# Sequence Changes in a Minibinder for a Zinc-Ribbon Protein

One leucine stands out at this site: in the starting model, six binder side chains converged on it. It belongs to a TFIIB-type zinc ribbon-containing protein from Anaerolineales, the target of a 94-residue minibinder. Structures and outcomes alike were computed, not measured: the effect of each sequence change was inferred from how a structure prediction model judged the interface.

Target sequence: MSERVRLIPLQCPRCSTPVAAQPDEVAWVCAQCGQGMLLSDEEGVQRLDVFFSSAVPSGKVGNPFWVARGVVRPLVRQTYQGDASQEMHTWWAVPRLFFIPAFRLKIEESVALGVKYLLQPVRMEVGSPVPFKPVVVSPEDLVPLAEFMVMNIEAERKDALREFRFEIGLDSPQLWILP

Starting binder sequence: DDDVPYAVSDNYDAFLKIVGKKDQRFRLISPDGEREPVQLRKVRIEEDDDGKLVITLKLQNLDDPDVTIYVTFVVDDDGKIYIDDVKIRRRRRR

The two are predicted to dock like this:
């Protein structure tokens, strides 16, 4: 197996303007031409559609989220006491919209915010571009984060959860700048 | 042996445009998939004993400023660019 090092130049794929990225940033909007950008380890800097919610207040910095539709299939639910399986099956019977924070947060805060928006989805209407916090979460990291959100929801039901196993599939995520 | 090094471009003129920009930033991807944010500090272009162009980039690790990475490229007769060597240097501080 050949060993190789790769250097990916941080430039806008549309206009070649250099990107002034923070060390851990993985997505940007070009300051020159407005093109959204995502770092791919395999493809280099790729074009990305970035959606801006009109709900971001004037003069505020938006919060980036990866938004994806998820299907959760429960497999095993064991409890020490109680049985919330019916609530679980009812809730996950339909696909749910996952909002995964893409800006710097402690893991506990990220999960709590994601669960909040999963339970009370934000209405997303497209507005004008606004400044937003650095995007530091890669799409490759979304499934583990979504799994923590599912575990958090199921651990908070009114039974004494012992073991919970499930499968999750996320569709193609979109980057949304939300309030 | 087919250990072809990965380069930022397979075209010399395009490569020069990239590394000619002041303080050009890159993501360095190691063979194990680790991503390192690096910034170009110096470009050195010279000829080897065979008359082939050798280009050395001095890159500073932005997450660990004591670490400098030197990437050496060789340009072949067809104008293709290959990574010839990668050296990592750590400055020792107290």
């Amino acid at each position: 197996m050949s060993e190789r090092v790769r250097l990916i130049p941080l430039q806008c794929p549309r206009c070649s303007t250099p990107v002034a990225a923070q060390p851990d940033e993985v997505a940007w909007v070009c300051a020159q031409c407005g093109q959204g950008m995502l770092l791919s380890d395999e493809e280099g800097v790729q074009r990305l559609d970035v959606f801006f919610s009109s709900a971001v207040p004037s003069g505020k910095v938006g919060n980036p989220f990866w938004v994806a539709r998820g299907v959760v299939r429960p497999l095993v639910r064991q409890t020490y006491q109680g049985d919330a399986s019916q609530e679980m099956h009812t809730w996950w019977a339909v696909p749910r919209l996952f909002f995964i924070p893409a800006f710097r947060l402690k893991i506990e805060e990220s999960v709590a915010l994601g669960v909040k928006y999963l339970l009370q989805p934000v209405r997303m209407e497209v507005g004008s571009p606004v400044p937003f916090k650095p995007v530091v979460v890669s799409p490759e990291d979304l499934v583990p984060l979504a799994e923590f959100m599912v575990m958090n929801i199921e651990a908070e039901r009114k039974d004494a959860l012992r073991e919970f196993r499930f499968e999750i599939g996320l569709d193609s995520p979109q980057l949304w700048i939300l309030p | 042996d087919d250990d072809v090094p990965y380069a930022v471009s397979d075209n010399y003129d395009a490569f020069l445009k990239i590394v000619g920009k002041k303080d050009q930033r890159f993501r360095l991807i190691s063979p194990d998939g680790e991503r390192e944010p690096v910034q170009l500090r110096k470009v050195r272009i010279e000829e080897d004993d065979d008359g082939k162009l050798v280009i050395t980039l001095k890159l500073q690790n932005l997450d660990d400023p004591d670490v400098t990475i030197y990437v050496t490229f060789v340009v072949d007769d067809d104008g293709k660019i290959y990574i010839d060597d990668v050296k990592i240097r750590r400055r020792r501080r107290r």

The leucine is the target's Leu7. The binder's Val8, Phe26, Leu28, Leu59, Val71 and Phe73 touched it, while binder strand 1 (residues 25 to 29) paired, backbone to backbone, with the target strand around it. Arg27 and Arg35 added polar contacts at the edges. In each round, replacements were made in the best design so far, called the parent.

## Round 1: D2G + Y6T + R27V + L28F

When D2G + Y6T + R27V + L28F was introduced, the complex with the target was predicted to be weaker, and the parent stayed. In strand 1, Arg27 had bonded through its side chain to the backbone of the target's Gln22, Pro23 and Glu25. Val27 kept only the strand pairing with Ile8 and a contact with Leu10. Phe28 still met Val5 and Leu7, Thr6 nearly lost Arg6, and residue 2 had no steady contact either way. Valine's lack of a polar group may have contributed, but four changes came together.

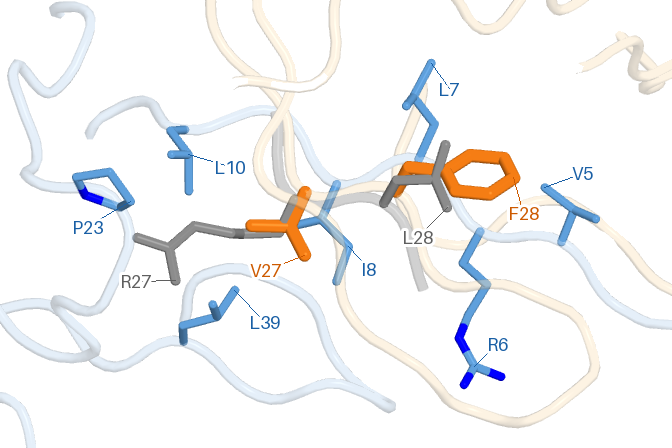
Close-up of R27V and L28F, with old side chains in gray, new ones in orange and target residues, including Val5, Leu7, Ile8 and Leu10, in blue. Throughout, dashed lines are the polar contacts of just the one model drawn; only those that persist from model to model count as bonds in the text.

## Round 2: R35K

Introducing R35K into the binder was predicted to lower its affinity for the target, so Arg35 was kept. This strand 2 residue formed salt bridges with the target's Asp41 and Glu140. Lysine preserved the positive charge and the Asp41 bridge but lost the one to Glu140, a possible reason for the decline. Contacts elsewhere also shifted, including the loss of Val8 against Leu7.

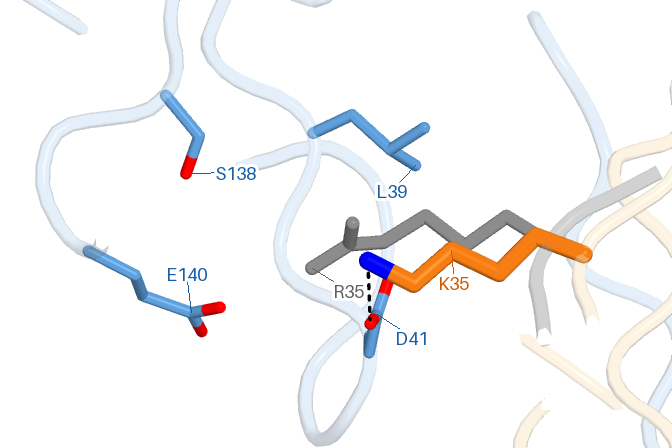
Close-up of R35K, with the target's Leu39, Asp41, Ser138 and Glu140.

## Round 3: Y6T + Q24M + R27A

For the Y6T + Q24M + R27A variant, binding was expected to be weaker than the parent's, and none of the three was carried forward. Thr6 still touched the target's Arg6. In the loop before strand 1, Gln24 had bonded to Gln11, whereas Met24 lay against Pro9 and Leu10. Ala27 kept its pairing with Ile8 and its contact with Leu39 but not the arginine's bonds to the target backbone. That loss may have mattered, though the three effects cannot be separated.

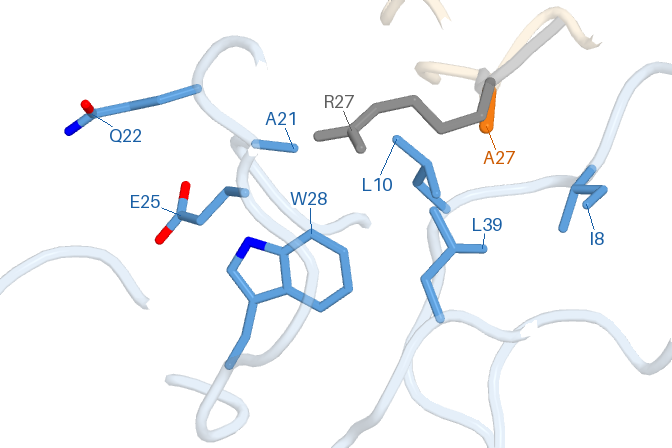
Close-up of R27A, with target residues including Ile8, Leu10, Gln22 and Leu39.

## Round 4: R27L

The R27L variant was built from the parent. Toward the target, it was predicted to be the weaker binder, and Arg27 remained. Leu27 kept the strand pairing with Ile8 and still touched the target's Leu10 and Leu39. What vanished were the side-chain bonds to the backbone of Gln22, Pro23 and Glu25, which a nonpolar leucine cannot make. In this parent, that probably outweighed the nonpolar contact it retained.

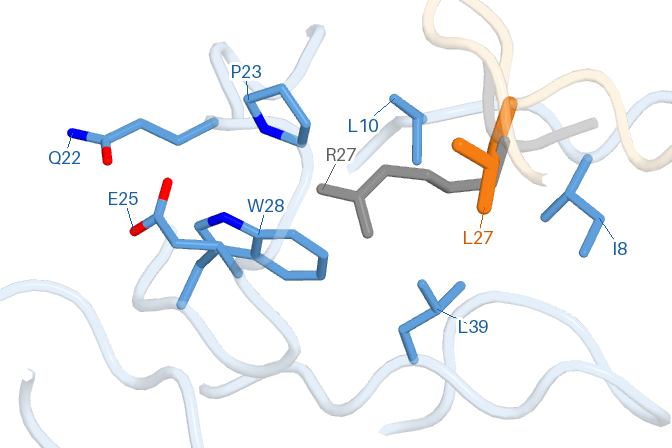
Close-up of R27L, with target residues including Ile8, Leu10, Pro23 and Leu39.

## Round 5: R27N

When R27N was introduced, the complex with the target was predicted to be far weaker, and the parent was unchanged. Arg27 had combined strand pairing, contact with Leu10 and Leu39, and bonds to the target backbone. With asparagine, the model no longer placed the binder reliably, so no new contacts can be described. A short, polar side chain probably suits this spot beside leucines poorly.

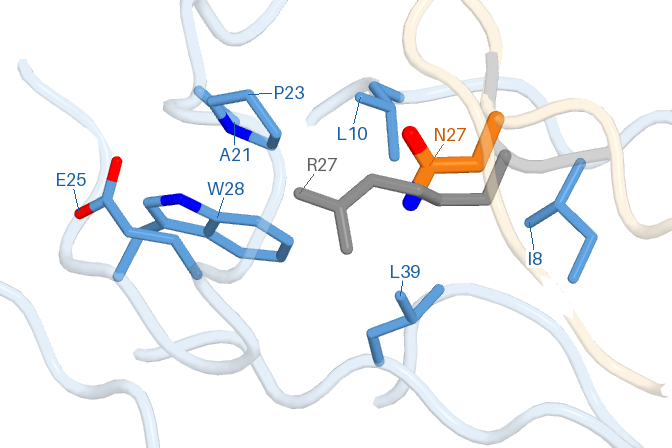
Close-up of R27N, with target residues including Ile8, Leu10, Pro23 and Leu39.

## Round 6: P37I

Introducing P37I into the binder was predicted to raise its affinity for the target, and Ile37 entered the parent. Pro37, in strand 2, had touched only the target's Pro23; Ile37 reached both Pro23 and Leu10. The larger nonpolar side chain probably suits this greasy pair better. Nearby, Arg27 gave up its bond to the Gln22 backbone and gained a salt bridge with Asp41.

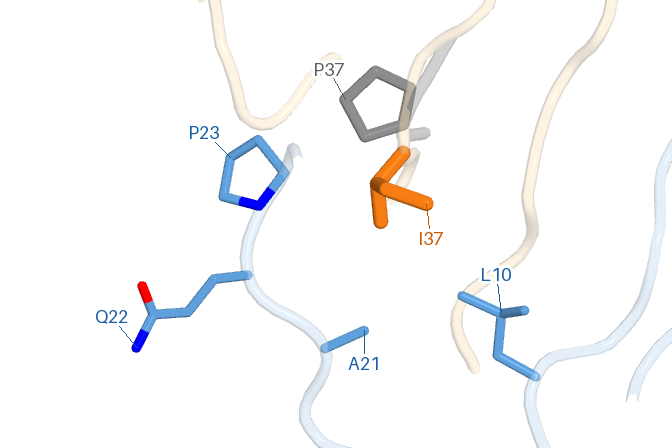
Close-up of P37I, with the target's Leu10, Ala21, Gln22 and Pro23.

## Round 7: F26Y + L28I + R35E

For the F26Y + L28I + R35E variant, binding was expected to be far weaker than the parent's, and all three were dropped. Phe26 had covered the target's Leu7, Ile8 and Pro9, Leu28 had met Val5 and Leu7, and Arg35 had bridged to Asp41. The model gave no dependable placement for the variant. Glutamate would set a negative charge near Asp41, a likely source of repulsion, but the three shares remain unknown.

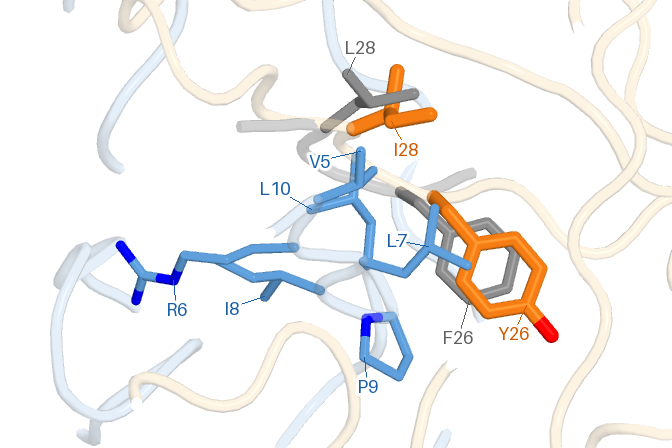
Close-up of F26Y and L28I, with target residues including Val5, Leu7, Ile8 and Pro9.

## Round 8: K22Y + R25E + L59V

The K22Y + R25E + L59V variant was built from the parent. Toward the target, it was predicted to be much the weaker binder, and the parent stood. Lys22 had only grazed the target's Pro18. Arg25 opened strand 1, paired with Leu10 and bonded through its side chain to the Ala21 backbone, while Leu59, in strand 3, rested on Leu7. The binding pose became uncertain. Reversing the charge at position 25 may have contributed, but this round could not isolate it.

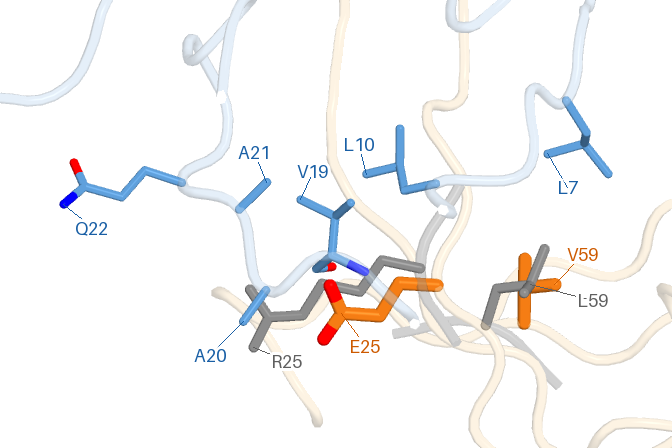
Close-up of R25E and L59V, with target residues including Leu7, Leu10, Ala20 and Ala21.

## Round 9: P5D + Y6S + R27N + D63M

When P5D + Y6S + R27N + D63M was introduced, the complex with the target was predicted to be far weaker, and nothing was carried forward. Pro5 had no steady contact, Tyr6 touched the target's Arg4, and Asp63 lay against Pro23. Arg27 paired with Ile8 and bridged to Asp41. No trustworthy pose emerged. Asparagine at 27 is a plausible contributor, since it had the same result alone in round 5, but the other changes may have added to it.

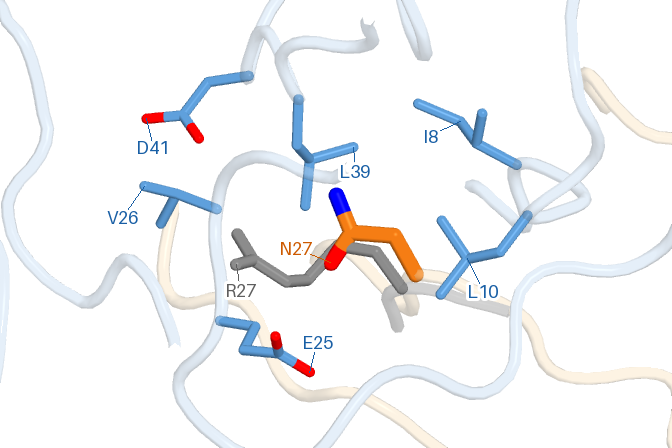
Close-up of R27N, with target residues including Ile8, Leu10, Leu39 and Asp41.

## Round 10: K22R + F26M + I37L

Introducing K22R + F26M + I37L into the binder was predicted to lower its affinity for the target sharply, and the parent kept all three original residues. Met26 held the target's Leu7 and Pro9 but lost Ile8. Leu37 moved from Leu10 toward Ala21 and Gln22 while keeping Pro23, and Arg22 made no steady contact. Arg27 also lost its bridge to Asp41. Losing the aromatic ring at 26 may be part of the cause, though the changes were not tested apart.

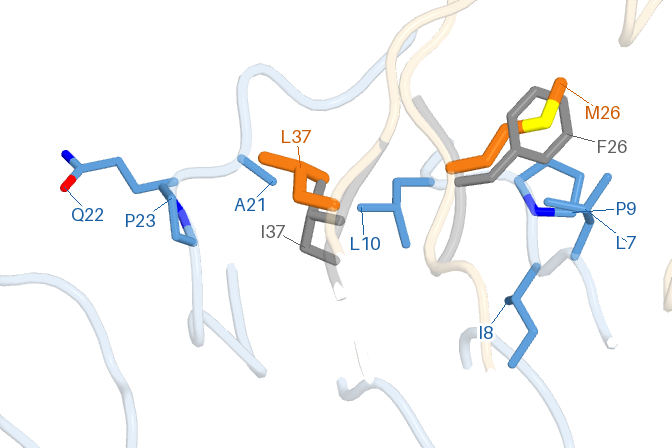
Close-up of F26M and I37L, with target residues including Leu7, Ile8, Pro9 and Leu10.

## Round 11: Y6F

For the Y6F variant, binding was expected to be on par with the parent's, so Tyr6 was retained. This loop residue had leaned on the target's Arg4; Phe6 instead came only loosely near Leu7. The two side chains differ by a single hydroxyl group, which apparently contributed little here.

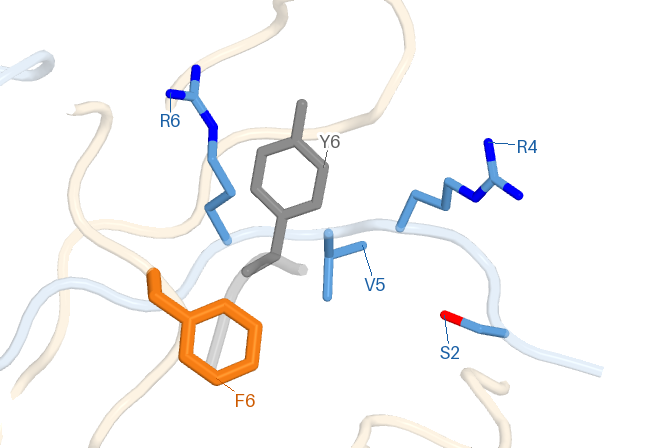
Close-up of Y6F, with the target's Ser2, Arg4, Val5 and Arg6.

## Round 12: I18N + I29L + F73S

The I18N + I29L + F73S variant was built from the parent. Toward the target, it was predicted to be by far the weaker binder, and none of its changes was kept. Ile18, in helix 1, had covered the target's Pro9; Asn18 bonded to Gln11 instead. In strand 4, Phe73 had touched Leu7, and Ser73 touched nothing steadily. Leu29 kept its pairing with Arg6 and added Ile8. Polar side chains in place of two nonpolar ones probably explain much of the drop, though I29L cannot be excluded.

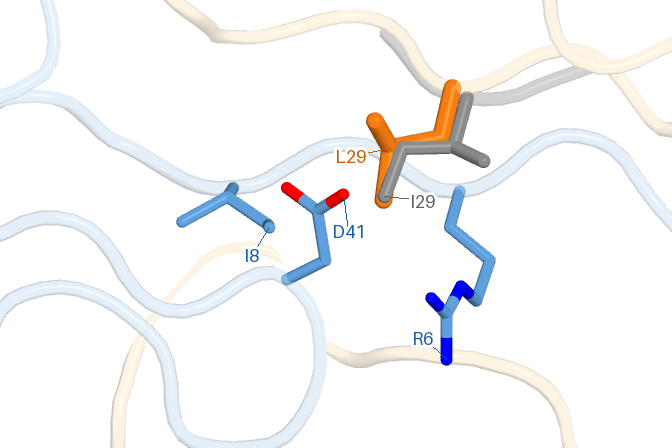
Close-up of I29L, with the target's Arg6, Ile8 and Asp41.

## Round 13: D2G + R27A + L28F

When D2G + R27A + L28F was introduced, the complex with the target was predicted to be tighter, and all three entered the parent. Ala27 kept its pairing with Ile8 and contact with Leu39 but lost the bridge to Asp41. Phe28 met the same Val5 and Leu7 as Leu28 had, and residue 2 again touched nothing steadily. The larger aromatic side chain may cover those two residues better. Yet R27A and L28F had each appeared in weaker combinations before Ile37 was present, so their benefit may depend on their surroundings.

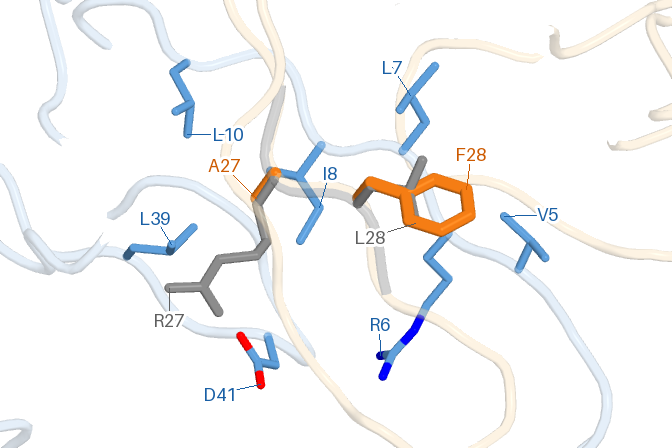
Close-up of R27A and L28F, with target residues including Val5, Leu7, Ile8 and Asp41.

## Round 14: L59V

Introducing L59V into the binder was predicted to lower its affinity for the target greatly, and Leu59 stayed. Leucine had reached the target's Leu7 from strand 3; the smaller valine had no steady contact. Val8 also lost Leu7, and Phe26 lost Ile8. The shorter side chain probably left Leu7 less well covered. New contacts from Ala14 and Lys17 to Pro9 did not make up for it.

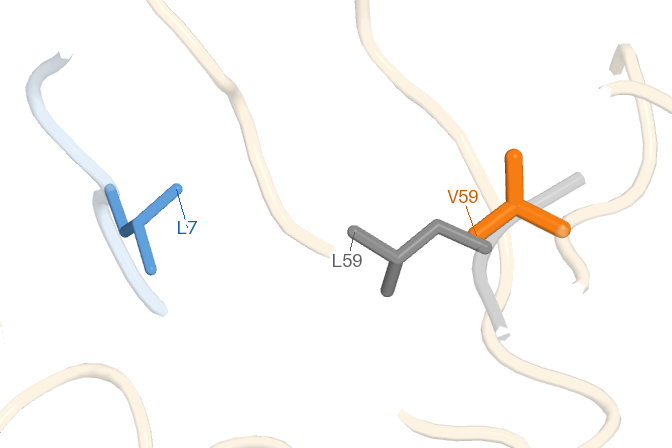
Close-up of L59V, with the target's Leu7.

## Round 15: D3I + P5F + L62V + D63A

For the D3I + P5F + L62V + D63A variant, binding was expected to be stronger than the parent's, and all four were carried forward. In the N-terminal loop, Asp3 had no steady contact, while Ile3 met the target's Pro9. Pro5 had touched Arg4; Phe5 covered Leu7 and Pro9 and took over the backbone bond to Leu7 previously made by Val8. Val62 settled against Pro23, which Ala63 still touched as Asp63 had. Added nonpolar surface is a likely reason, but no single change can claim the gain.

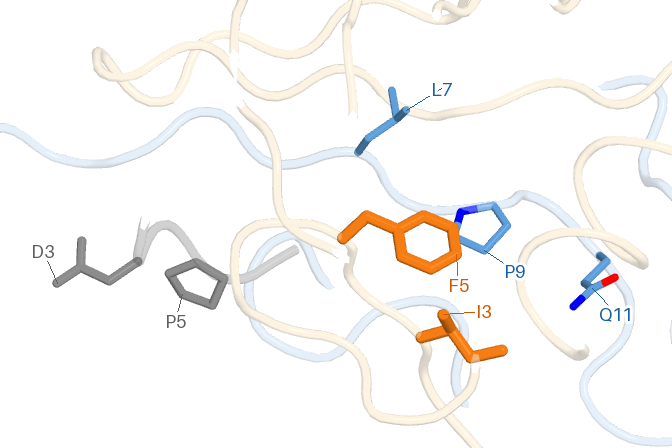
Close-up of P5F and D3I, with the old binder laid onto the new pose and the target's Leu7, Pro9 and Gln11.

## Round 16: D1G

The D1G variant was built from the parent. Toward the target, it was predicted to be neither stronger nor weaker, so Asp1 remained. At the chain's start, Asp1 had come only loosely near the target's Val45 and Arg47, and Gly1 had no steady contact. So faint an interaction probably had little to lose, negative charge included.

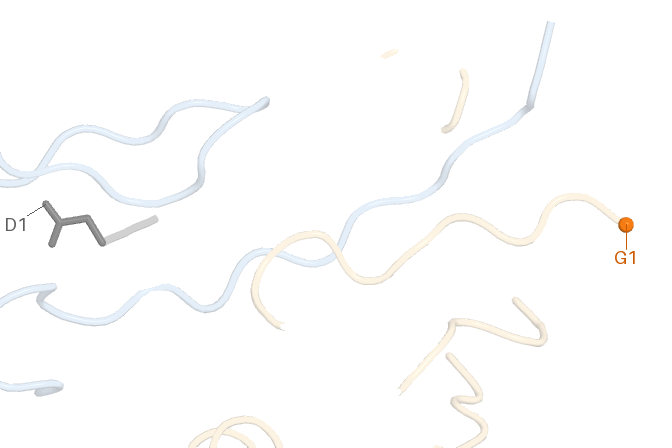
Close-up of D1G, with the old binder laid onto the new pose and no target residue close enough to be drawn.

## The Final Design

The parent left by round 15 was the overall best, with predicted binding far stronger than the starting design's. It carried D2G, D3I, P5F, R27A, L28F, P37I, L62V and D63A.

Final binder sequence: DGIVFYAVSDNYDAFLKIVGKKDQRFAFISPDGEREIVQLRKVRIEEDDDGKLVITLKLQNVADPDVTIYVTFVVDDDGKIYIDDVKIRRRRRR

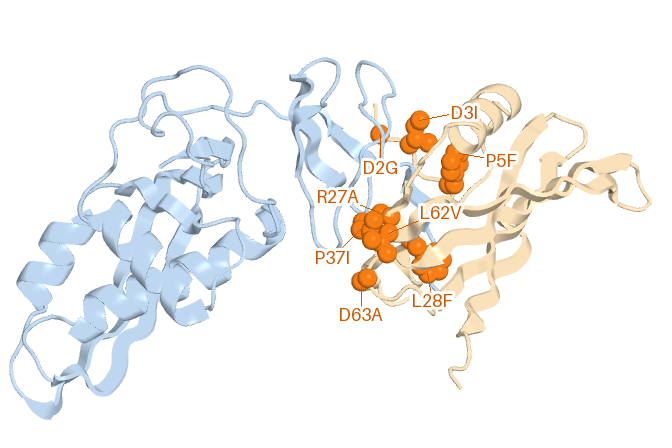
The whole final complex, with the target in pale blue, the binder in pale orange and side chains that differ from the start as orange spheres.

## What This Target Asks of a Binder

The predictions favored a binder strand paired with the target's Arg6 to Leu10, with large nonpolar side chains gathered over Leu7. Phe26, Phe28, Leu59 and Phe73 filled that role. The clearest evidence is at 59, where valine alone was costly; the losses at 26 and 73 came only in combinations. Pro9 was served by nonpolar residues at 3, 5 and 18, and the patch formed by Leu10 and Pro23 by isoleucine at 37, which helped on its own.

Position 27 depended on context. Leucine alone fell short of arginine in the starting design, while alanine appeared in a stronger variant once Ile37 was present and Phe28 came with it. Asparagine is best avoided there. Near Asp41, position 35 favored arginine over lysine, and glutamate appeared only in a failed combination. Arg25, bonded to the Ala21 backbone, also seems worth keeping, though its replacement was never tested alone.

The predictions were indifferent to Y6F and D1G, at the loosely held N-terminus. They advise against trimming the nonpolar contacts with Leu7, and urge caution about placing polar side chains against Leu7 or Pro9. Whether the final design binds at all remains to be tested.